# Recognition of SdhE by a nanobody

This site on the FAD assembly factor SdhE poses a problem of mixed chemistry. Its helices present aliphatic, aromatic and sulfur-containing side chains alongside a glutamate, while nearby loops offer a histidine and exposed backbone. A binder has to cover the nonpolar surface while compensating any polar groups that it takes away from water.

Target sequence: MLPLKQSEEALKDKRRLRWACRRGMLELDVLFEPFVDQAYDELSEEQKAVFRRLITCDDPDLFAWFMGHQKCEDEELAEMIRFMLSRVKV

Starting nanobody sequence: EVQLVESGGGLVQPGGSLRLSCAASGFTDEELAQYWVRQAPGKGLEWVATISLSPDERYYVDSVKGRFTISRDNAKKSLYLQMNSLRAEDTAVYYCARLALLLDLGLGRYSIGIYRGQGTLVTVSS

Predicted structure:
Amino acid sequence: MLPLKQSEEALKDKRRLRWACRRGMLELDVLFEPFVDQAYDELSEEQKAVFRRLITCDDPDLFAWFMGHQKCEDEELAEMIRFMLSRVKV
Amino acid sequence: EVQLVESGGGLVQPGGSLRLSCAASGFTDEELAQYWVRQAPGKGLEWVATISLSPDERYYVDSVKGRFTISRDNAKKSLYLQMNSLRAEDTAVYYCARLALLLDLGLGRYSIGIYRGQGTLVTVSS
């Protein structure tokens, strides 16, 4: 009856991970999609777990952190965000 | 060649107003988030305001809420910052910036870039 909750464990399946990275907010889609396709597989298992936890966050939080509107107080998530931004051409 | 060119800066008294403009040229992709950052003398960059594309929403740093308004004119490829009730601490070089898609034609995929203009100086002083 109740829907199954998408869990961090379920996101170990890359097909489900890629689906979860499609947020419907274009700015987030274009940040996440290239990262999953180009960088995710090269991450350590610890980094992969952090990324999977990051994508379980709500879109308003994700956008605010990536854009620098708010500081992310979770040090592991903040480090992942900085890593993802370091791959953006400036 | 992509360009972002800011204008509208100047000297203004506390309590005054200025309207900054940012003209974009050479961009061929969707207009993703566009924003303003500023750099006060001797300080690092501080985010000021963002306008997102989809959804179309506006965001402000707390210190400027109620005083500054970000807006855009997609037909003119321009971004604006209306600054009212200016204070001395608003003195800074203001930069417009935007996200853009970078298409790698040789590999059939894309990545993200951030572009920033050269800035326009706003001085708020008696």

Residues are numbered sequentially along each chain, not by an antibody scheme. All structures and shifts in binding here come from a computational model, not from measurement.

In the starting design, the binder's CDR1 and CDR2 loops and framework Trp47 meet a target surface that includes Glu27, Phe63, Met67 and His69. CDR3 extends over target Val30 and reaches Val88 and Lys89 near the C terminus.

## S52D

S52D likely disfavors complex formation strongly. The binder's Ser52, in CDR2, rests against target Phe63, and with aspartate there the model finds no reliable placement for the nanobody. A carboxylate is plausibly costly beside an aromatic ring and near the like charge of target Glu27.

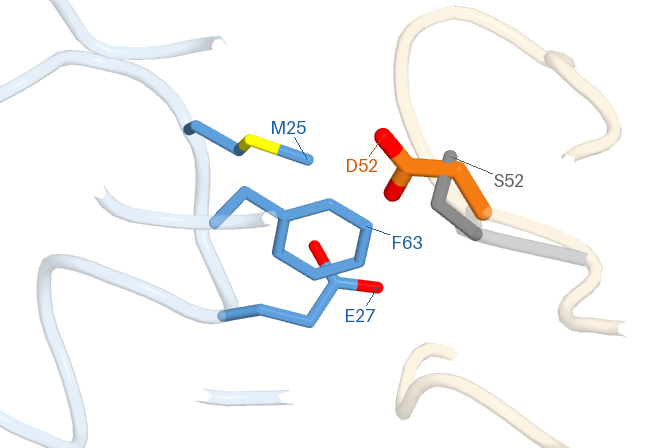
S52D laid onto the earlier pose, with the old side chain in gray, the new one in orange, and target Met25, Glu27 and Phe63 in blue. Only one of the repeated predictions is pictured each time, with dashes for its possible hydrogen bonds; the text follows the consensus of the predictions, so the two can differ.

## A33H

A33H appears to impair predicted binding severely. The binder's Ala33, in CDR1, touches target Glu27 and Phe63, and its backbone hydrogen-bonds to that glutamate. The variant has no dependable pose, which suggests that an imidazole ring cannot fit where the methyl group sits.

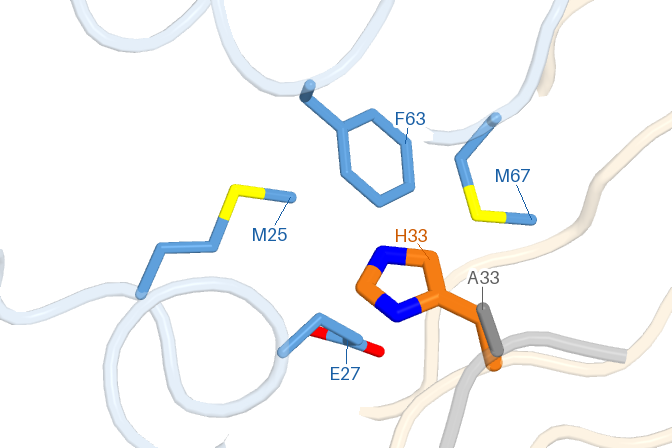
A33H superimposed on the earlier pose, among target Met25, Glu27, Phe63 and Met67.

## A33R+I112M

Given A33R+I112M, the binder is expected to bind far worse. Arginine could crowd the Ala33 site, while methionine replaces the CDR3 isoleucine that lies against target Val30, Leu31 and Val88. No convincing complex emerges, and the loss cannot be assigned to either change alone.

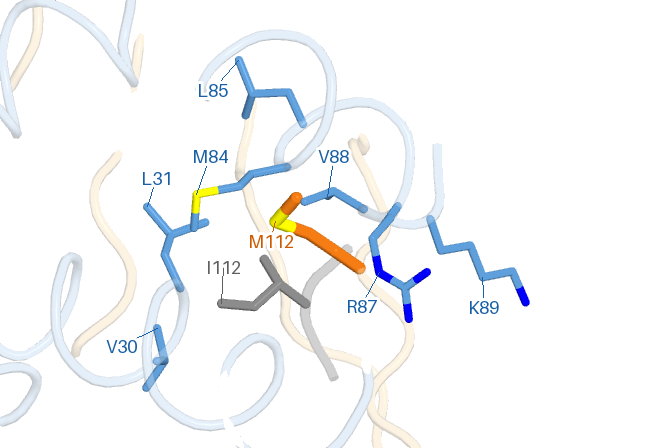
I112M laid onto the earlier pose, with target residues including Val30, Leu31, Val88 and Lys89.

## L99A

When L99A is introduced into the working design, predicted binding is greatly weakened. The binder's Leu99, in CDR3, leans on target Glu27. Alanine leaves the pose uncertain, perhaps because removing three carbons opens a gap in the interface.

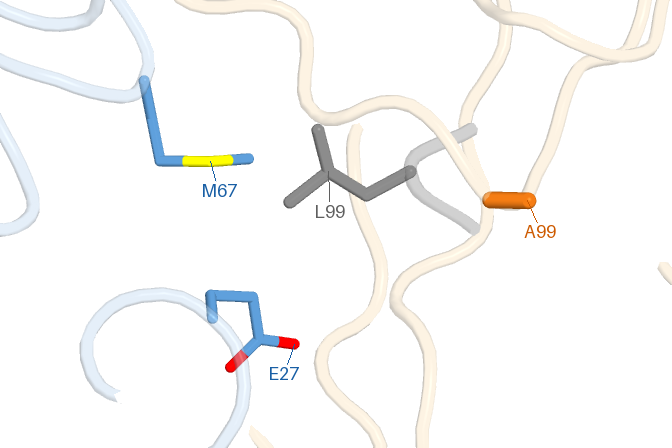
L99A with target Glu27 and Met67.

## L99N

L99N likely disfavors complex formation by a wide margin. Asparagine is closer to leucine in size, yet the model again fails to settle on a complex. Although the leucine's partner, target Glu27, is charged, the position seems to call for nonpolar packing.

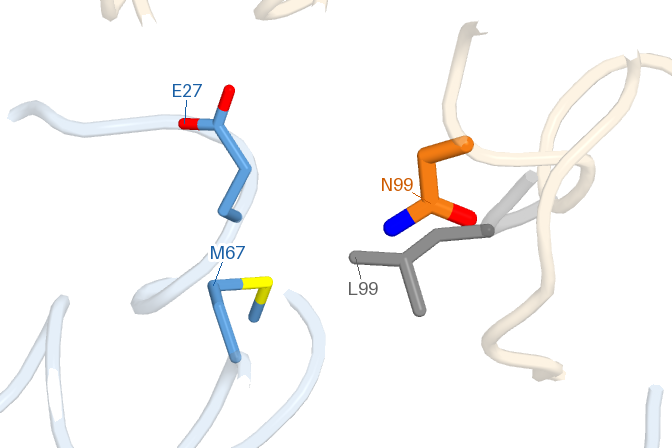
L99N beside target Glu27 and Met67.

## T50V

T50V appears to impair modelled binding sharply. The binder's Thr50, in CDR2, contacts target Phe63 and His69 and hydrogen-bonds to the histidine. Valine has almost the same shape but no hydroxyl, so the loss of a credible pose points to that hydrogen bond as important.

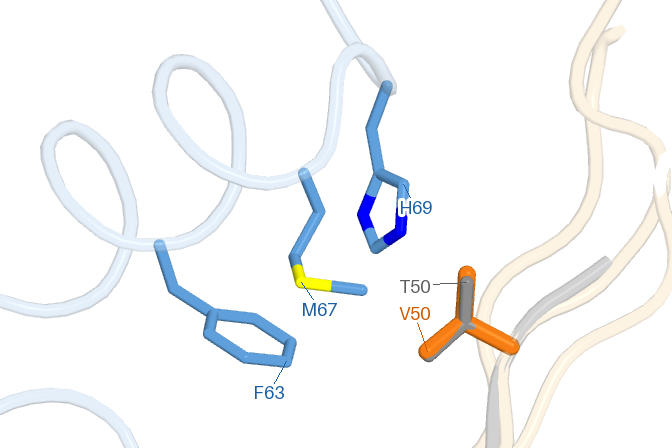
T50V placed on the earlier pose, with target Phe63, Met67 and His69.

## Y35V+L101V

With Y35V+L101V, the binder is predicted to bind much worse. Its Tyr35, in CDR1, covers target Met67, and its Leu101, in CDR3, covers target Val30. Shortening both leaves no well-defined complex, possibly through lost packing, though their separate effects are unknown.

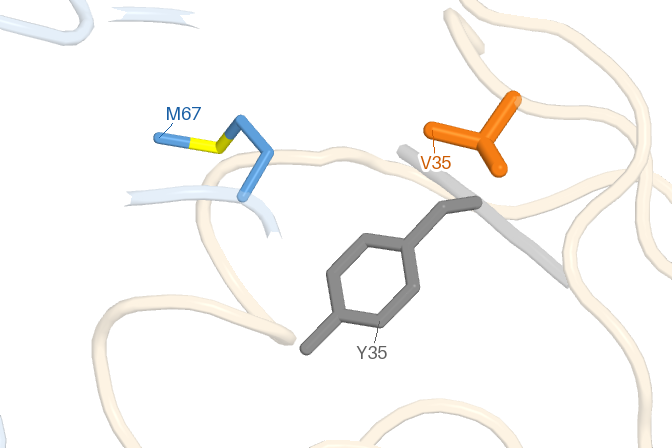
Y35V with target Met67.

## L99E

When L99E enters the working design, computed binding falls steeply. A carboxylate replaces the hydrocarbon next to target Glu27, and no trustworthy pose remains. Repulsion may contribute, but the explanation shared with alanine and asparagine is the loss of a bulky nonpolar group.

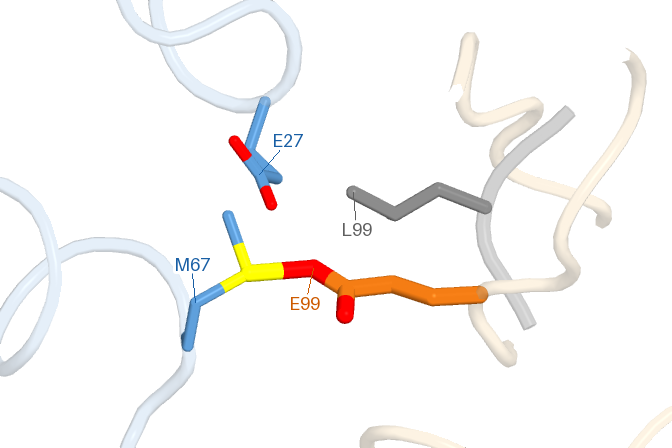
L99E near target Glu27 and Met67.

## S111E

S111E likely favors complex formation, and this variant becomes the working design. The binder's Ser111, in CDR3, only grazes target Pro34, and the glutamate just brushes target Gln38.

Elsewhere, binder Leu32 gains contact with target Glu27, while binder Thr50, Leu102 and Tyr110 lose their packing against target Phe63, Lys89 and Val30, respectively. These shifts do not clearly explain the gain.

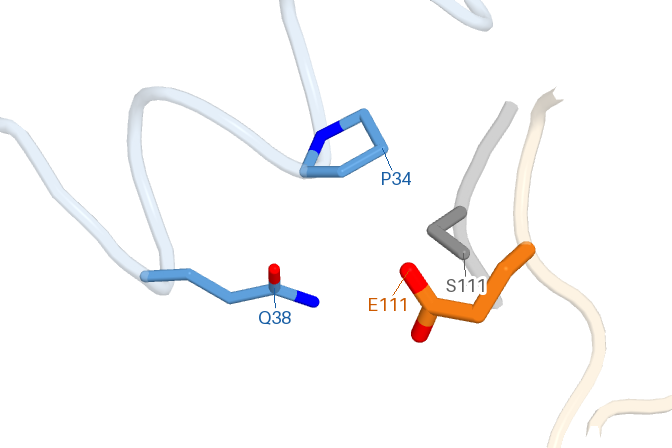
S111E with target Pro34 and Gln38.

## R109Y

R109Y appears to impair predicted binding heavily. In the working design, the binder's Arg109, in CDR3, makes only glancing contact with target Gln38, yet tyrosine leaves the complex unresolved. So slight a contact does not account for the result, although the lost positive charge might matter near target Glu33 and Asp37.

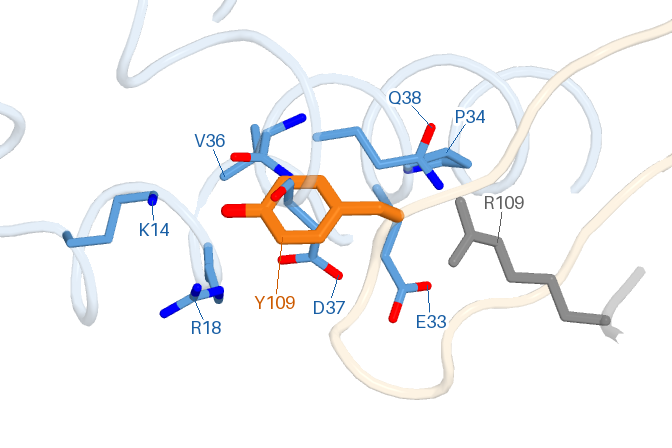
R109Y overlaid on the earlier pose, with target residues including Glu33, Pro34, Asp37 and Gln38.

## P55A+L102I

If the binder is given P55A+L102I, it is expected to bind better, and both changes join S111E in the working design. In CDR2, Pro55 sits against target Met25, which alanine scarcely reaches. In CDR3, neither leucine nor isoleucine at 102 keeps a lasting target contact.

The new interactions arise elsewhere, as binder Ser52 and Ser54 both gain hydrogen bonds to target Glu27. Removing the proline ring may let CDR2 turn these serines toward the carboxylate, but no variant separates the two changes.

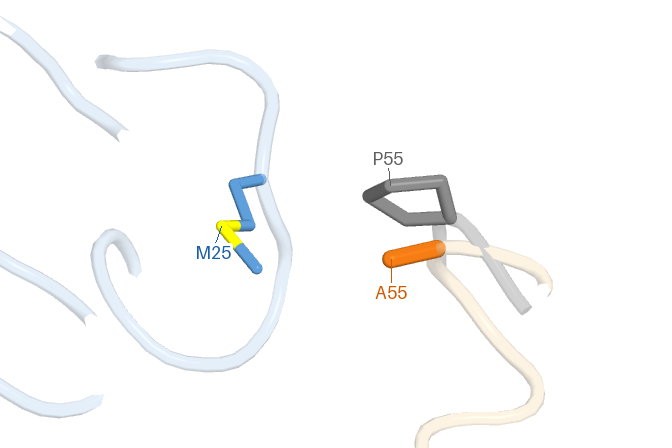
P55A with target Met25.

## L99I

When L99I is introduced, predicted binding is essentially unchanged, and the working design keeps leucine. The side chain's contact moves from target Glu27 to Met67. Since isoleucine is tolerated where alanine, asparagine and glutamate are not, nonpolar bulk seems to matter more than exact branching.

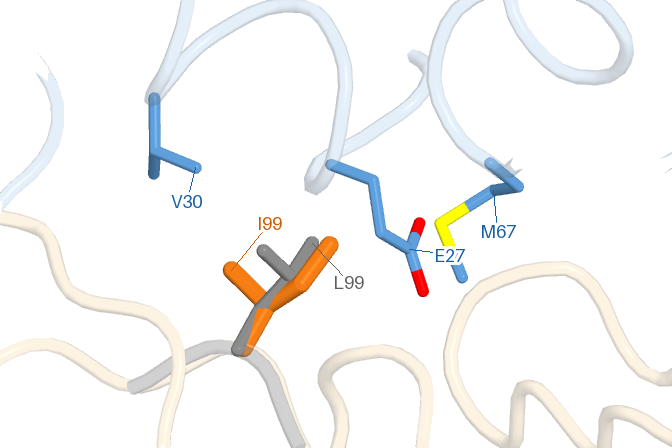
L99I among target Glu27, Val30 and Met67.

## I112L

I112L likely favors complex formation and is carried forward. In the working design, binder Ile112 contacts target Val30 and Val88 and forms a backbone-to-backbone hydrogen bond with target Lys89. Leucine preserves these and recovers a contact with target Leu31 that the starting design had. Branching one carbon farther from the backbone may fit this aliphatic patch better.

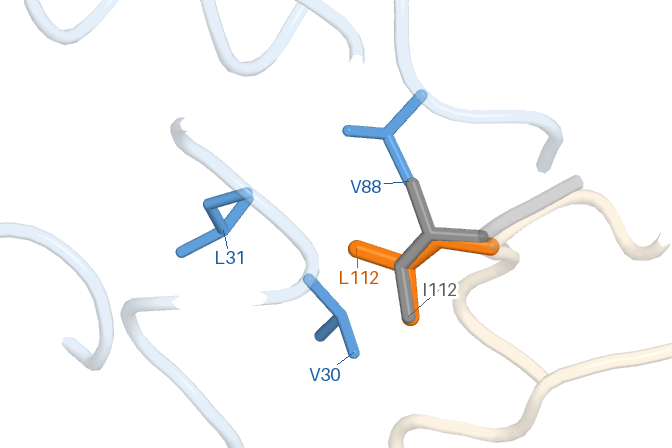
I112L with target Val30, Leu31 and Val88.

## Y35N

Y35N appears to impair computed binding greatly. The binder's Tyr35 lies against target Met67, whereas the asparagine meets target Val30 in a different pose of the nanobody. A broad ring against methionine may help fix the orientation, a reading consistent with the earlier variant containing Y35V.

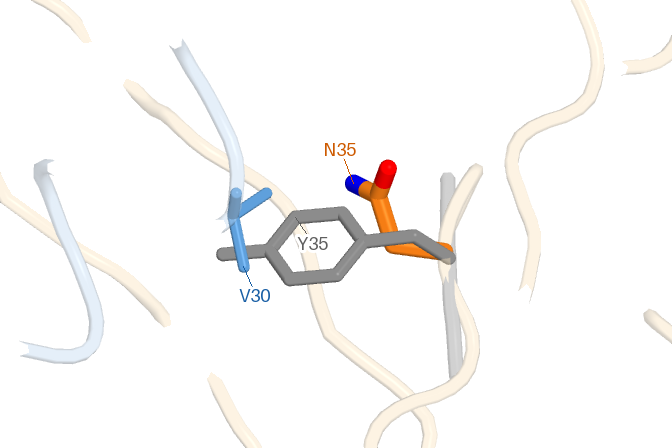
Y35N with target Val30, the old binder laid onto the new pose.

## I114Q

Given I114Q, the binder is predicted to bind far worse. Its Ile114, in CDR3, presses against target Val88 and shares a main-chain hydrogen bond with target Lys89. Glutamine offers the same backbone groups but yields no reliable pose, suggesting that nonpolar packing supports this pairing.

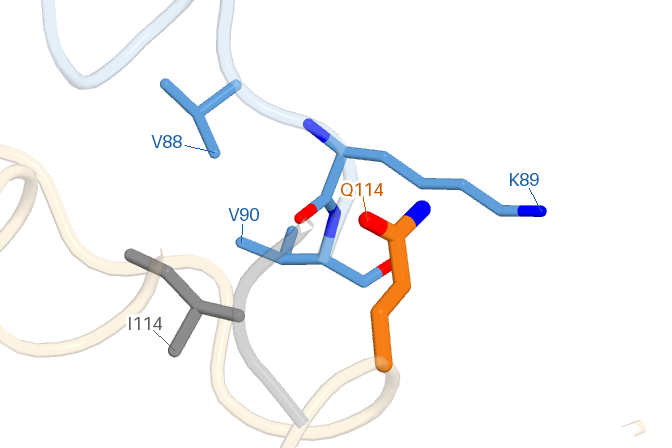
I114Q set on the earlier pose, beside target Val88, Lys89 and Val90.

## S52N

When S52N is introduced into the working design, predicted binding is weakened, so serine stays. The binder's Ser52 now hydrogen-bonds to target Glu27, and asparagine trades that bond for contact with target Phe63. Together with S52D, this suggests that a small hydroxyl suits the position better than a larger polar group, charged or neutral.

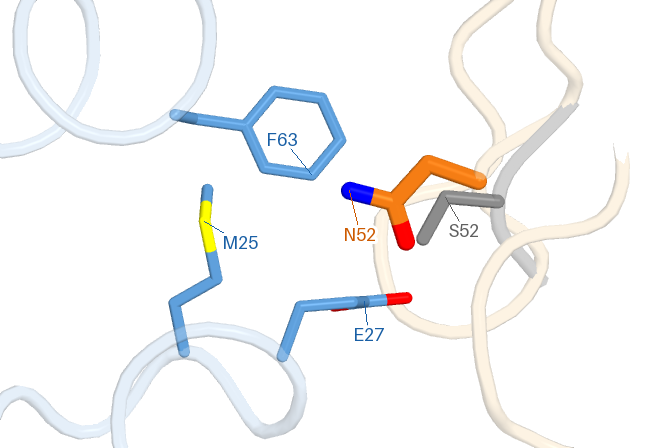
S52N with target Met25, Glu27 and Phe63.

## P55A+L102I+S111E+I112L

The best design combines these four changes. It is predicted to bind far better than the starting nanobody, and its interface is modelled with confidence.

Final nanobody sequence: EVQLVESGGGLVQPGGSLRLSCAASGFTDEELAQYWVRQAPGKGLEWVATISLSADERYYVDSVKGRFTISRDNAKKSLYLQMNSLRAEDTAVYYCARLALILDLGLGRYELGIYRGQGTLVTVSS

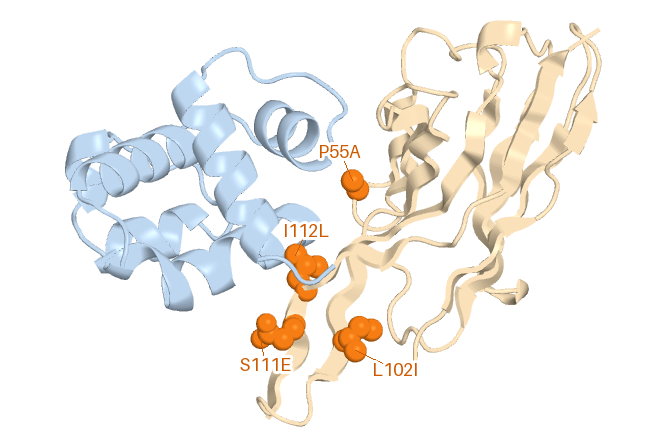
The whole final complex, with the target in pale blue, the binder in pale orange, and the side chains changed by P55A+L102I+S111E+I112L as orange spheres.

## What SdhE asks of a binder

The predictions favor small hydrogen-bonding partners around target Glu27, supplied by binder Ser52, Ser54 and the backbone of Ala33. At target His69, they favor the hydroxyl of binder Thr50, accompanied by Trp47 and Tyr59.

The nonpolar surface is best served by an aromatic ring at binder position 35, against target Met67, and by leucine or isoleucine at binder position 99. Binder Leu101, Leu112 and Ile114 together cover target Val30, Leu31 and Val88, while the backbones at 112 and 114 pair with target Lys89. At the binder's margins, the predictions favor Arg109, Glu111 and the combination of Ala55 with Ile102, for less certain reasons.

The binder changes they discourage are added bulk at 33, a carboxylate or amide at 52, loss of the hydroxyl at 50, a smaller side chain at 35 or 99, tyrosine at 109, and polar replacements at 99 or 114.